User: The target is a putative transcriptional regulator: MKKRASDSTGLGVLMVDVKQAAAMCNIGVSTVWKLVKNGKFPKPIAFTPKCVRWKRSDIVEWVKTLSTNDTSAA
The starting antibody Fv, with heavy (HC) and light (LC) chains each numbered sequentially: VH: EVQLQQSGPELVQPGASVKISCKTSGYSFERGMIHWVKQSHGKSLEWIGGILLFLDVTSYKQSFKDKATLTVDKSSSTAYMELNSLTSEDSAVYYCATHFFAYWGQGTLVTVSA VL: DILLTQSPAILSVSPGERVSFSCRASQSVDFILHWFQQRINGSPRLLIEYASNLNSGIPSRFSGSGSGTDFTLTINSVESEDIADYYCQQNSPGTVTFGSGTKLEIK

Modelled complex:
């Protein structure tokens, strides 16, 4: 997999792969994919069929929904 | 605010079991994760495992798979860890913590008498 | 397993001095490394998340830097309340590892 076009701008840290997303969330990679399949994880951006990324900010926001007692999110 | 309140200290005999509780408040328990961490006297923190309630997924560090059992009671927003077949090497302070370790319980001292 | 090695085991400094704590990972953890403070008889307290992001309520004299395998926690001007053990922590997917710890003593 060649480096993505987004990395050429010096902003590669703003996009994360599934391993980084899983680590940011303190969960396993298989759990990330289970959440994606269930529609319960931020939607990824597919650059190619084998190159899937998330905005780092979307992961951070999703994580915040898990750390508080938020009944309105249902 | 998020609070985690653990059960009190335990003095137990070798070979026994102990069950530690971690009652949460102000935390999205049904959508969150609770971790358990061991700290032996004067030394480093060791992750035991965690439970993600949203998907009913429990993860254990391999060395603790036969030692610890993590459970929850959703109705009381309480997480539990049971330690079995206790030896002196299990004497430690045990913490529960939220997803991302931003909030920790006060710790539960377990002492296994020689 | 990823091993986190902290050095030195003990730092002894005077009040007002700048101090740096080192954490080295056995393999790259990218930016996903966190720092904790633990005072005697206290629970761990999150200081820095994702290598450099100061946690809410943490004094600005604390800062973090590094990426990949080498990470540093810095206290710009040490205060007596900073007497504690300091731990780094990483998340590999599905696993959590804490560093060996560095004890900070004030002369």
């Amino acid at each position: 997999m060649k480096k993505r076009a987004s990395d050429s701008t010096g902003l590669g840290v703003l996009m994360v792969d599934v391993k980084q997303a899983a680590a940011m969330c303190n969960i396993g990679v298989s759990t990330v994919w289970k959440l994606v399949k269930n529609g319960k994880f931020p939607k990824p951006i597919a650059f190619t069929p084998k190159c899937v990324r998330w905005k780092r900010s979307d992961i951070v926001e999703w994580v915040k929904t898990l750390s508080t007692n938020d009944t309105s999110a249902a | 605010e998020v609070q985690l309140q653990q059960s009190g200290p335990e003095l137990v005999q070798p070979g026994a079991s102990v069950k530690i509780s971690c009652k949460t408040s102000g935390y999205s328990f049904e959508r969150g994760m609770i971790h358990w961490v061991k700290q032996s006297h004067g030394k480093s923190l060791e992750w035991i495992g965690g439970i993600l309630l949203f998907l009913d997924v429990t993860s254990y560090k391999q060395s603790f798979k036969d030692k610890a059992t993590l459970t929850v009671d959703k109705s009381s927003s309480t997480a539990y860890m049971e330690l079995n077949s206790l030896t002196s090497e299990d004497s430690a302070v045990y913490y529960c913590a939220t997803h991302f370790f931003a909030y920790w319980g006060q710790g539960t001292l377990v002492t296994v008498s020689a | 397993d990823i091993l986190l090695t902290q050095s030195p085991a003990i730092l002894s400094v005077s009040p007002g001095e700048r101090v740096s704590f080192s954490c080295r990972a056995s393999q790259s953890v990218d930016f996903i490394l966190h720092w904790f403070q633990q005072r005697i008889n206290g629970s761990p307290r999150l200081l820095i998340e994702y290598a450099s992001n100061l946690n809410s309520g943490i004094p600005s004299r604390f800062s973090g830097s590094g990426s990949g395998t080498d990470f540093t926690l810095t206290i710009n001007s040490v205060e007596s309340e900073d007497i504690a053990d300091y731990y780094c922590q990483q998340n590999s997917p599905g696993t959590v590892t804490f560093g060996s710890g560095t004890k900070l003593e004030i002369k």

Expert: All structures and binding effects here are computed predictions, not measurements.

User: What is the expected outcome of LC D30E? Asp30 is in CDR-L1, with no known contacts because the starting design has no reliable pose.

Expert: Binding is likely comparable, so the starting design remains the current lead. Lengthening the acidic side chain leaves the pose unresolved, and there are no contacts to interpret.

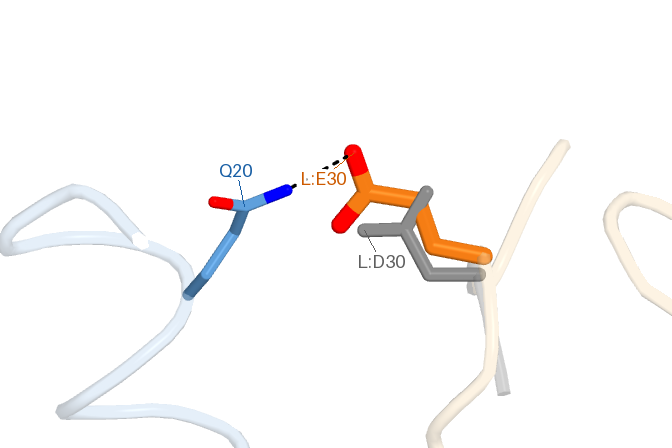
LC D30E with target Gln20; close-ups show the old side chain in gray, the new one in orange and target residues in blue. Each close-up shows one of several predicted models, with close polar atoms joined by dashes; only those that persist from model to model count as bonds in the text.

User: Suppose I say that LC P93S, at a CDR-L3 proline whose contacts are also unknown, would impair recognition. True?

Expert: True, recognition is predicted to be impaired, and Pro93 stays. This mutant has no dependable pose either. Proline restricts the backbone, so serine may loosen the loop, but that is conjecture.

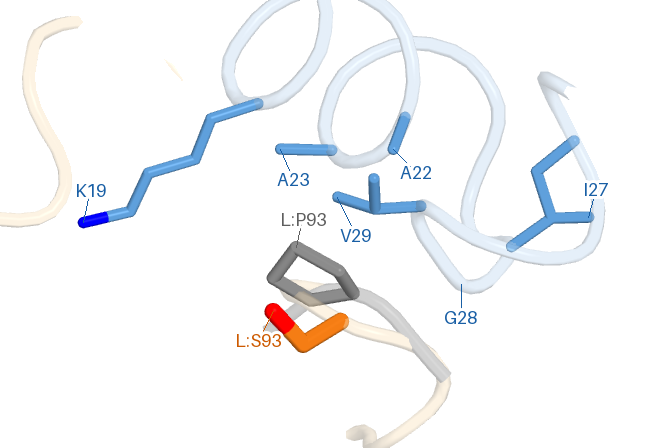
LC P93S with target Lys19, Ala22, Ala23 and Ile27 to Val29.

User: Can HC L53I/V57E be regarded as beneficial? Both positions are in CDR-H2, with no contacts established so far.

Expert: Yes, the pair is predicted to be beneficial and becomes the current lead. A defined pose emerges, in which HC Glu57 hydrogen-bonds to target Thr31 and forms a salt bridge with target Lys34, while HC Ile53 makes no lasting contact. A carboxylate suits this polar, positive helix face and plausibly anchors the loop, though the edits are not tested separately.

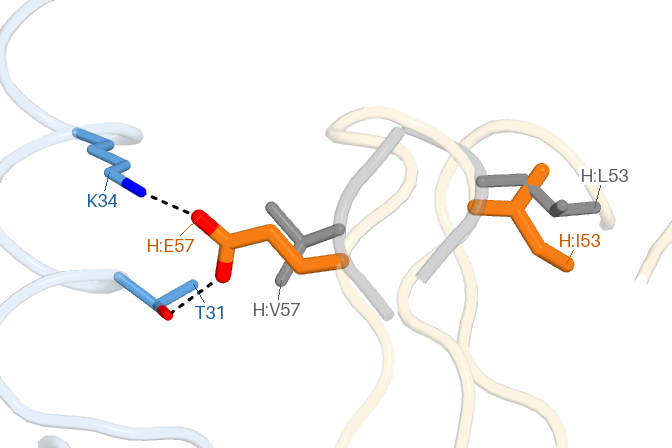
HC L53I/V57E with target Thr31 and Lys34.

User: Does binding survive HC S28L/Y103R intact? Ser28 in CDR-H1 grazes target Thr65, Leu66 and Thr68 to Asp70, and Tyr103 in CDR-H3 brushes target Ser67.

Expert: Yes, predicted binding is intact but no better, so neither edit is kept. HC Leu28 rests against target Thr71, and HC Arg103 finds no consistent partner. Exchanging marginal contacts near the target's tail seems to matter little.

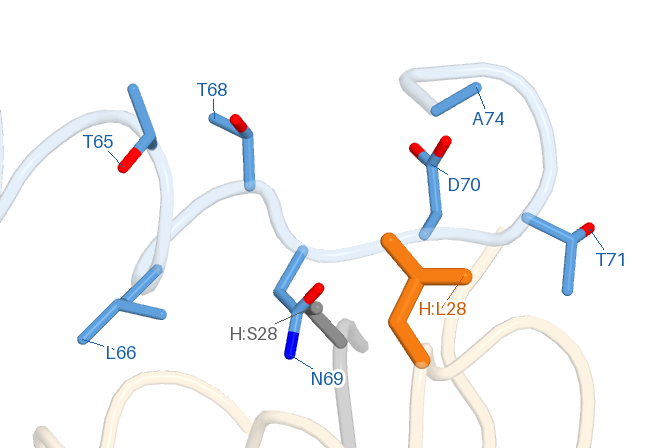
HC S28L with target Thr65, Leu66, Thr68 to Thr71 and Ala74.

User: Is the interaction likely to be reinforced by HC S28T, at that same lightly touching serine?

Expert: No, it is likely left as is, and so is the current lead. HC Thr28 only skims target Thr68 and Asn69. Elsewhere, HC Met33 gains packing on target Ile27 and LC Glu49 a salt bridge with target Lys64, while HC His99 loses a hydrogen bond to the target Cys25 backbone. The side chain at HC position 28 appears to have little influence.

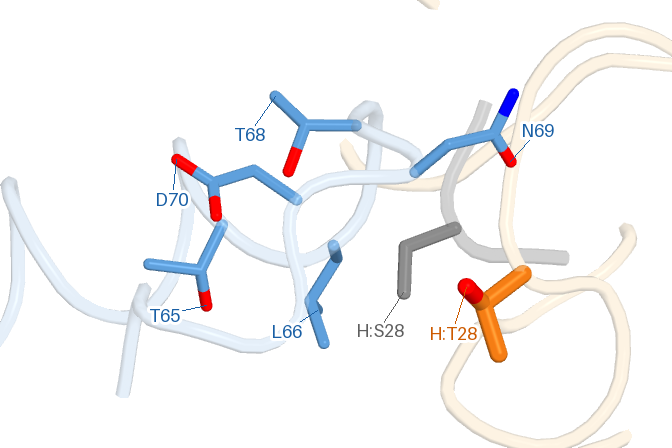
HC S28T with target Thr65, Leu66 and Thr68 to Asp70.

User: How should HC A102H compare with the current lead? Ala102, in CDR-H3, has no stable contact with the target.

Expert: Binding is likely improved, and the edit is carried forward. HC His102 packs against target Ser67 at the end of a helix. The larger ring probably reaches a surface that alanine's methyl group cannot.

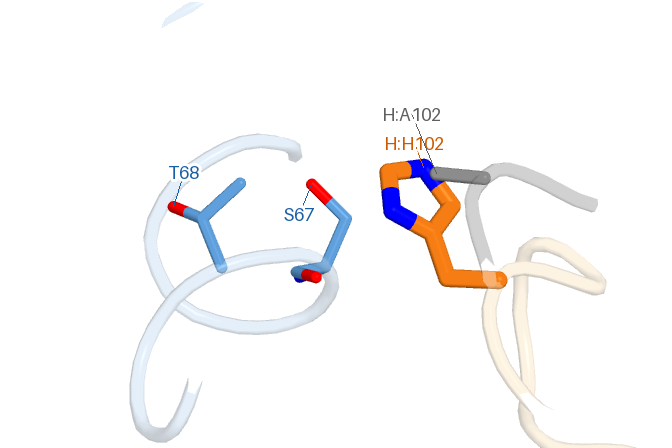
HC A102H with target Ser67 and Thr68.

User: In CDR-L3, Asn91 hydrogen-bonds to the target Ala23 backbone and contacts target Ala23 and Asn26, while Pro93 lies against target Lys19, Ala22, Ala23 and Val29. Is it true that LC N91F/P93Y would impair recognition?

Expert: True, the prediction is poorer recognition, and both edits are dropped. The mutant no longer has a reliable pose. Phenylalanine cannot make asparagine's side-chain hydrogen bond, and aromatic rings may crowd a loop that fits closely against the helix. Either edit, or both, could be responsible.

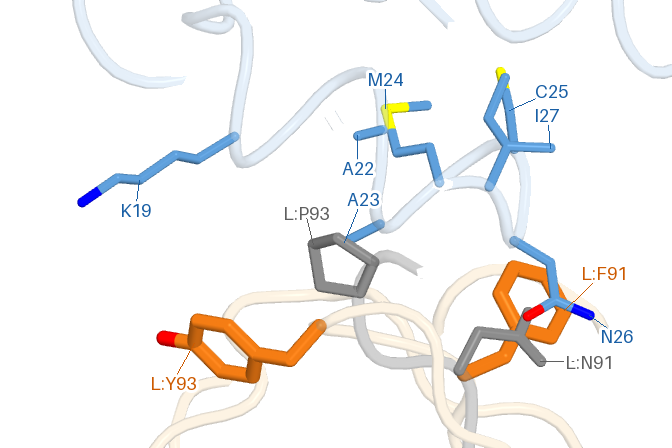
LC N91F/P93Y with target Lys19 and Ala22 to Ile27.

User: Would HC F54L/LC Y50N benefit engagement? Phe54 in CDR-H2 packs against target Leu35 and Lys40. Tyr50 in CDR-L2 lies on target Met24 and hydrogen-bonds to its backbone.

Expert: No, the pair is predicted to be detrimental and is discarded. HC Leu54 keeps the same partners, but LC Asn50 loses steady contact, and the backbone hydrogen bond between LC Gly94 and target Ile27 disappears. The contacts cast suspicion on the LC edit, although this mutant cannot separate the two.

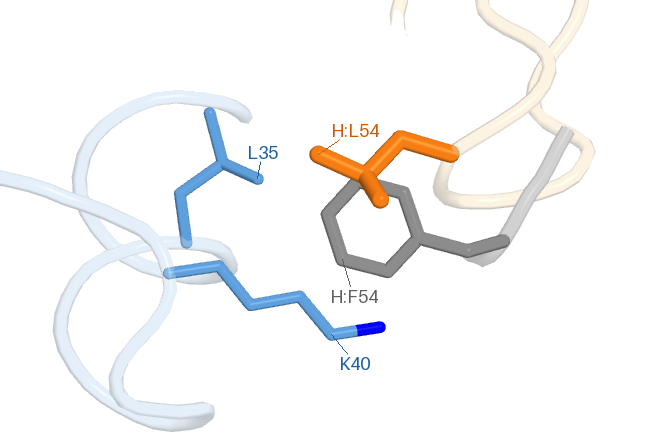
HC F54L with target Leu35 and Lys40.

User: Does binding survive LC Y50N alone, replacing that tyrosine on target Met24?

Expert: No, modelled binding weakens, so Tyr50 stays. LC Asn50 again has no lasting contact, and this edit is enough to do harm by itself. Tyrosine offers a ring to cover the methionine and a hydroxyl to reach the backbone; asparagine is probably too short for either job.

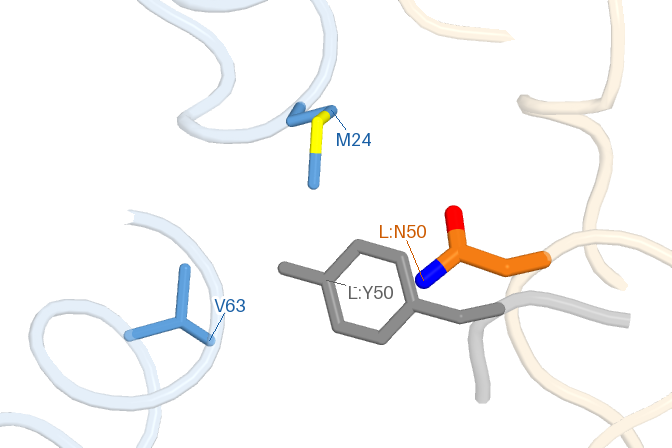
LC Y50N with target Met24 and Val63.

User: Is HC F54V/F100N likely to reinforce the interaction? Phe54 touches target Leu35 and Lys40, and Phe100 in CDR-H3 sits against target Cys25, Trp62, Val63 and Leu66.

Expert: Yes, it is likely reinforced, and this mutant becomes the current lead. HC Asn100 hydrogen-bonds to the target Met24 backbone and still packs on target Cys25 and Val63. HC Val54 retains target Lys40, while HC Leu52 takes over target Leu35. HC Tyr27 gains contact with target Ser67 and LC Tyr50 with target Val60, though HC His99 loses a backbone hydrogen bond to target Asn26.

Backbone groups near a helix end often lack partners, so a small amide may suit this spot better than a ring. The gain still belongs to the pair, since neither edit is tested alone.

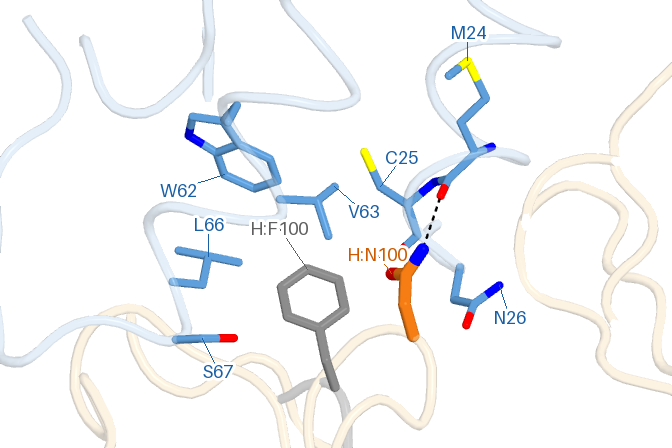
HC F100N with target Met24 to Asn26, Trp62, Val63, Leu66 and Ser67.

User: What outcome is expected for HC F101S? Phe101, in CDR-H3, only brushes target Asn26.

Expert: Binding is likely impaired, and Phe101 is retained. HC Ser101 makes no steady contact. HC His99 gains packing on target Trp62, but HC Arg31 loses its hydrogen bond to target Thr65. The phenylalanine's faint contact hardly explains the result; its ring may instead support the loop's shape.

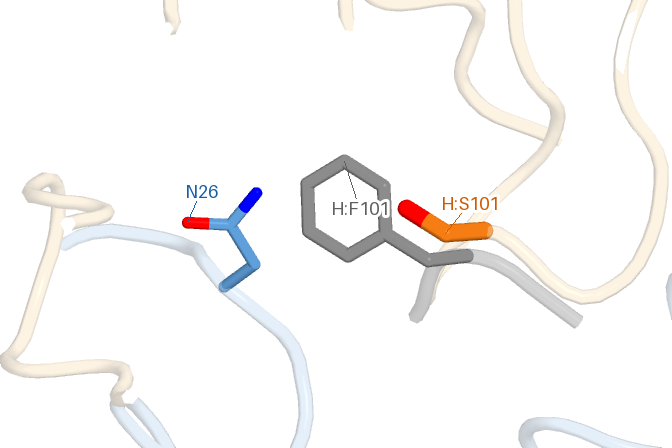
HC F101S with target Asn26.

User: LC Asp30 hydrogen-bonds to target Gln20 in the current lead. True or not: LC D30S would impair recognition?

Expert: Not true; predicted recognition stays steady, and the edit is not adopted. LC Ser30 merely grazes target Gln20. The lost bond may be worth little because water can replace it.

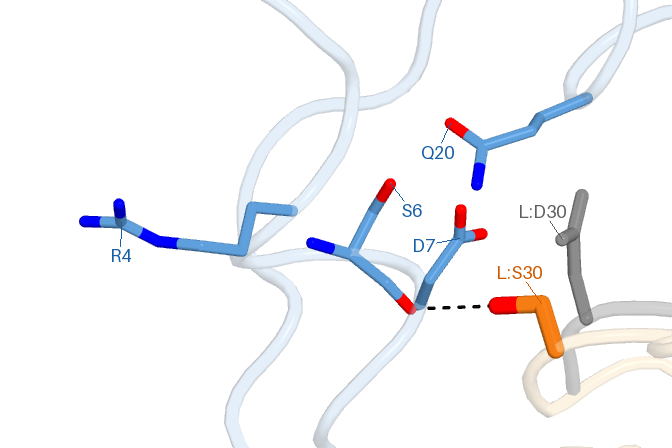
LC D30S with target Arg4, Ser6, Asp7 and Gln20.

User: Can HC N100Y be considered beneficial? Asn100 hydrogen-bonds to the target Met24 backbone and touches target Cys25 and Val63.

Expert: No, it is predicted to be strongly detrimental, so Asn100 stays. HC Tyr100 keeps only the packing on target Val63, and a new salt bridge from LC Glu49 to target Lys64 does not compensate. Tyrosine's hydroxyl probably lies too far out to replace the amide. Together with the earlier phenylalanine, this suggests that the site prefers a compact polar residue to an aromatic one.

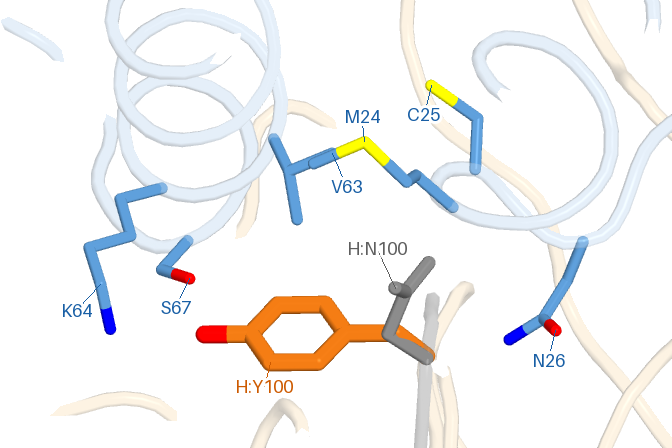
HC N100Y with target Met24 to Asn26, Val63, Lys64 and Ser67.

User: Does binding come through LC N91S intact? Asn91 hydrogen-bonds to the target Ala23 backbone and to target Asn26, which it also packs against.

Expert: Yes, it is predicted to remain intact, with no gain to change the current lead. LC Ser91 reproduces those interactions, and LC Val96 adds packing on target Asn26. A small hydrogen-bonding side chain seems sufficient, whether amide or hydroxyl.

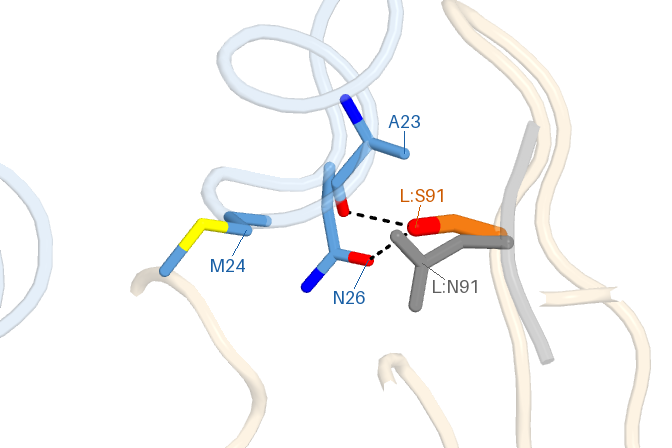
LC N91S with target Ala23, Met24 and Asn26.

User: Is HC H99I likely to reinforce the interaction? His99, in CDR-H3, hydrogen-bonds to target Ser67 and the target Val63 backbone, and packs on both residues and on target Leu66.

Expert: Yes, reinforcement is likely, and the edit joins the current lead. HC Ile99 gives up those hydrogen bonds and packs against target Trp62 and Leu66, while LC Val96 gains contact with target Asn26. Covering this hydrophobic helix face is probably worth more than polar bonds that must pay the cost of shedding water.

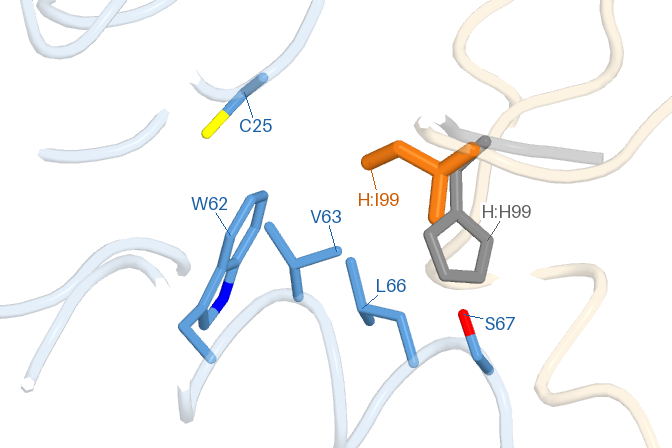
HC H99I with target Cys25, Trp62, Val63, Leu66 and Ser67.

User: What is expected of HC M33I relative to the current lead? Met33, in CDR-H1, rests on target Ile27.

Expert: Binding is likely comparable, and Met33 remains. HC Ile33 only skims target Cys25, Asn26 and Ile27, while HC Ile99 adds packing on target Val63. The small loss and gain may offset each other.

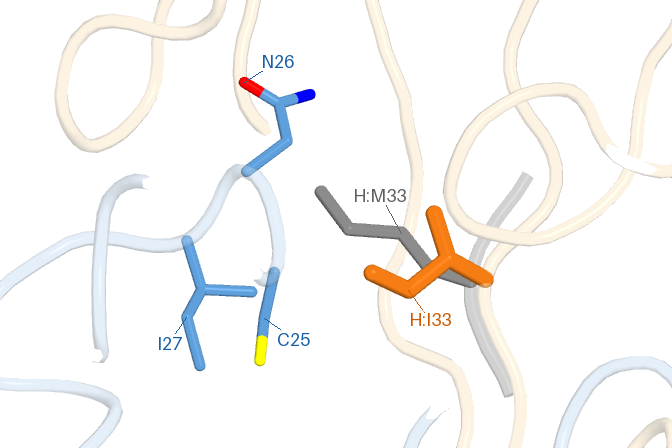
HC M33I with target Cys25, Asn26 and Ile27.

User: Which design is best overall?

Expert: The one carrying HC L53I/F54V/V57E/H99I/F100N/A102H, with LC unchanged. It has a confidently modelled interface and is predicted to bind far better than the start.
Its sequence: VH: EVQLQQSGPELVQPGASVKISCKTSGYSFERGMIHWVKQSHGKSLEWIGGILIVLDETSYKQSFKDKATLTVDKSSSTAYMELNSLTSEDSAVYYCATINFHYWGQGTLVTVSA VL: DILLTQSPAILSVSPGERVSFSCRASQSVDFILHWFQQRINGSPRLLIEYASNLNSGIPSRFSGSGSGTDFTLTINSVESEDIADYYCQQNSPGTVTFGSGTKLEIK

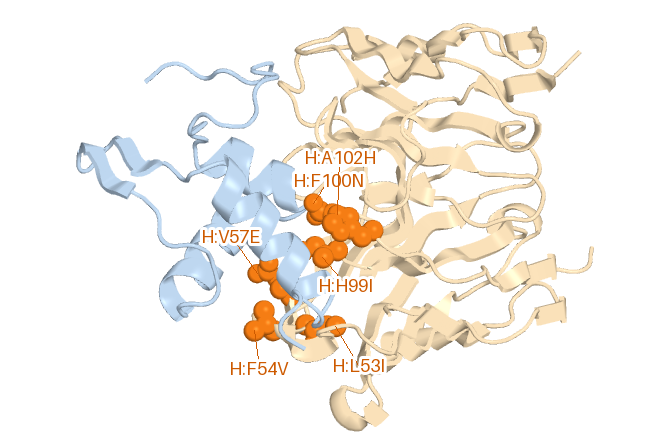
The final complex, with the target in pale blue, the binder in pale orange and side chains that differ from the start as orange spheres.

User: What does this target want from a binder?

Expert: The predictions favor hydrogen bonds to the backbone around target Ala23 to Ile27, flanked by hydrophobic packing. That means asparagine at HC 100, asparagine or serine at LC 91, and tyrosine at LC 50 to cover target Met24. LC Gly94 pairs with the target Ile27 backbone, beside the closely fitting LC Pro93, while LC Phe31 and Ile32 add packing on target Met24.

On the flanks, they favor an aliphatic residue at HC 99 against target Trp62 and Leu66, and an acid at HC 57 facing target Thr31 and Lys34, with HC Leu52, Val54 and Leu55 covering target Leu35 and Lys40. Histidine is preferred to alanine at HC 102, although its contact with target Ser67 does not persist in the final model. HC 28, HC 33 and LC 30 tolerate the substitutions tried.

The predictions argue against tyrosine at HC 100, aromatic rings placed together at LC 91 and 93, and replacing LC Tyr50, LC Pro93 or HC Phe101 with small polar residues.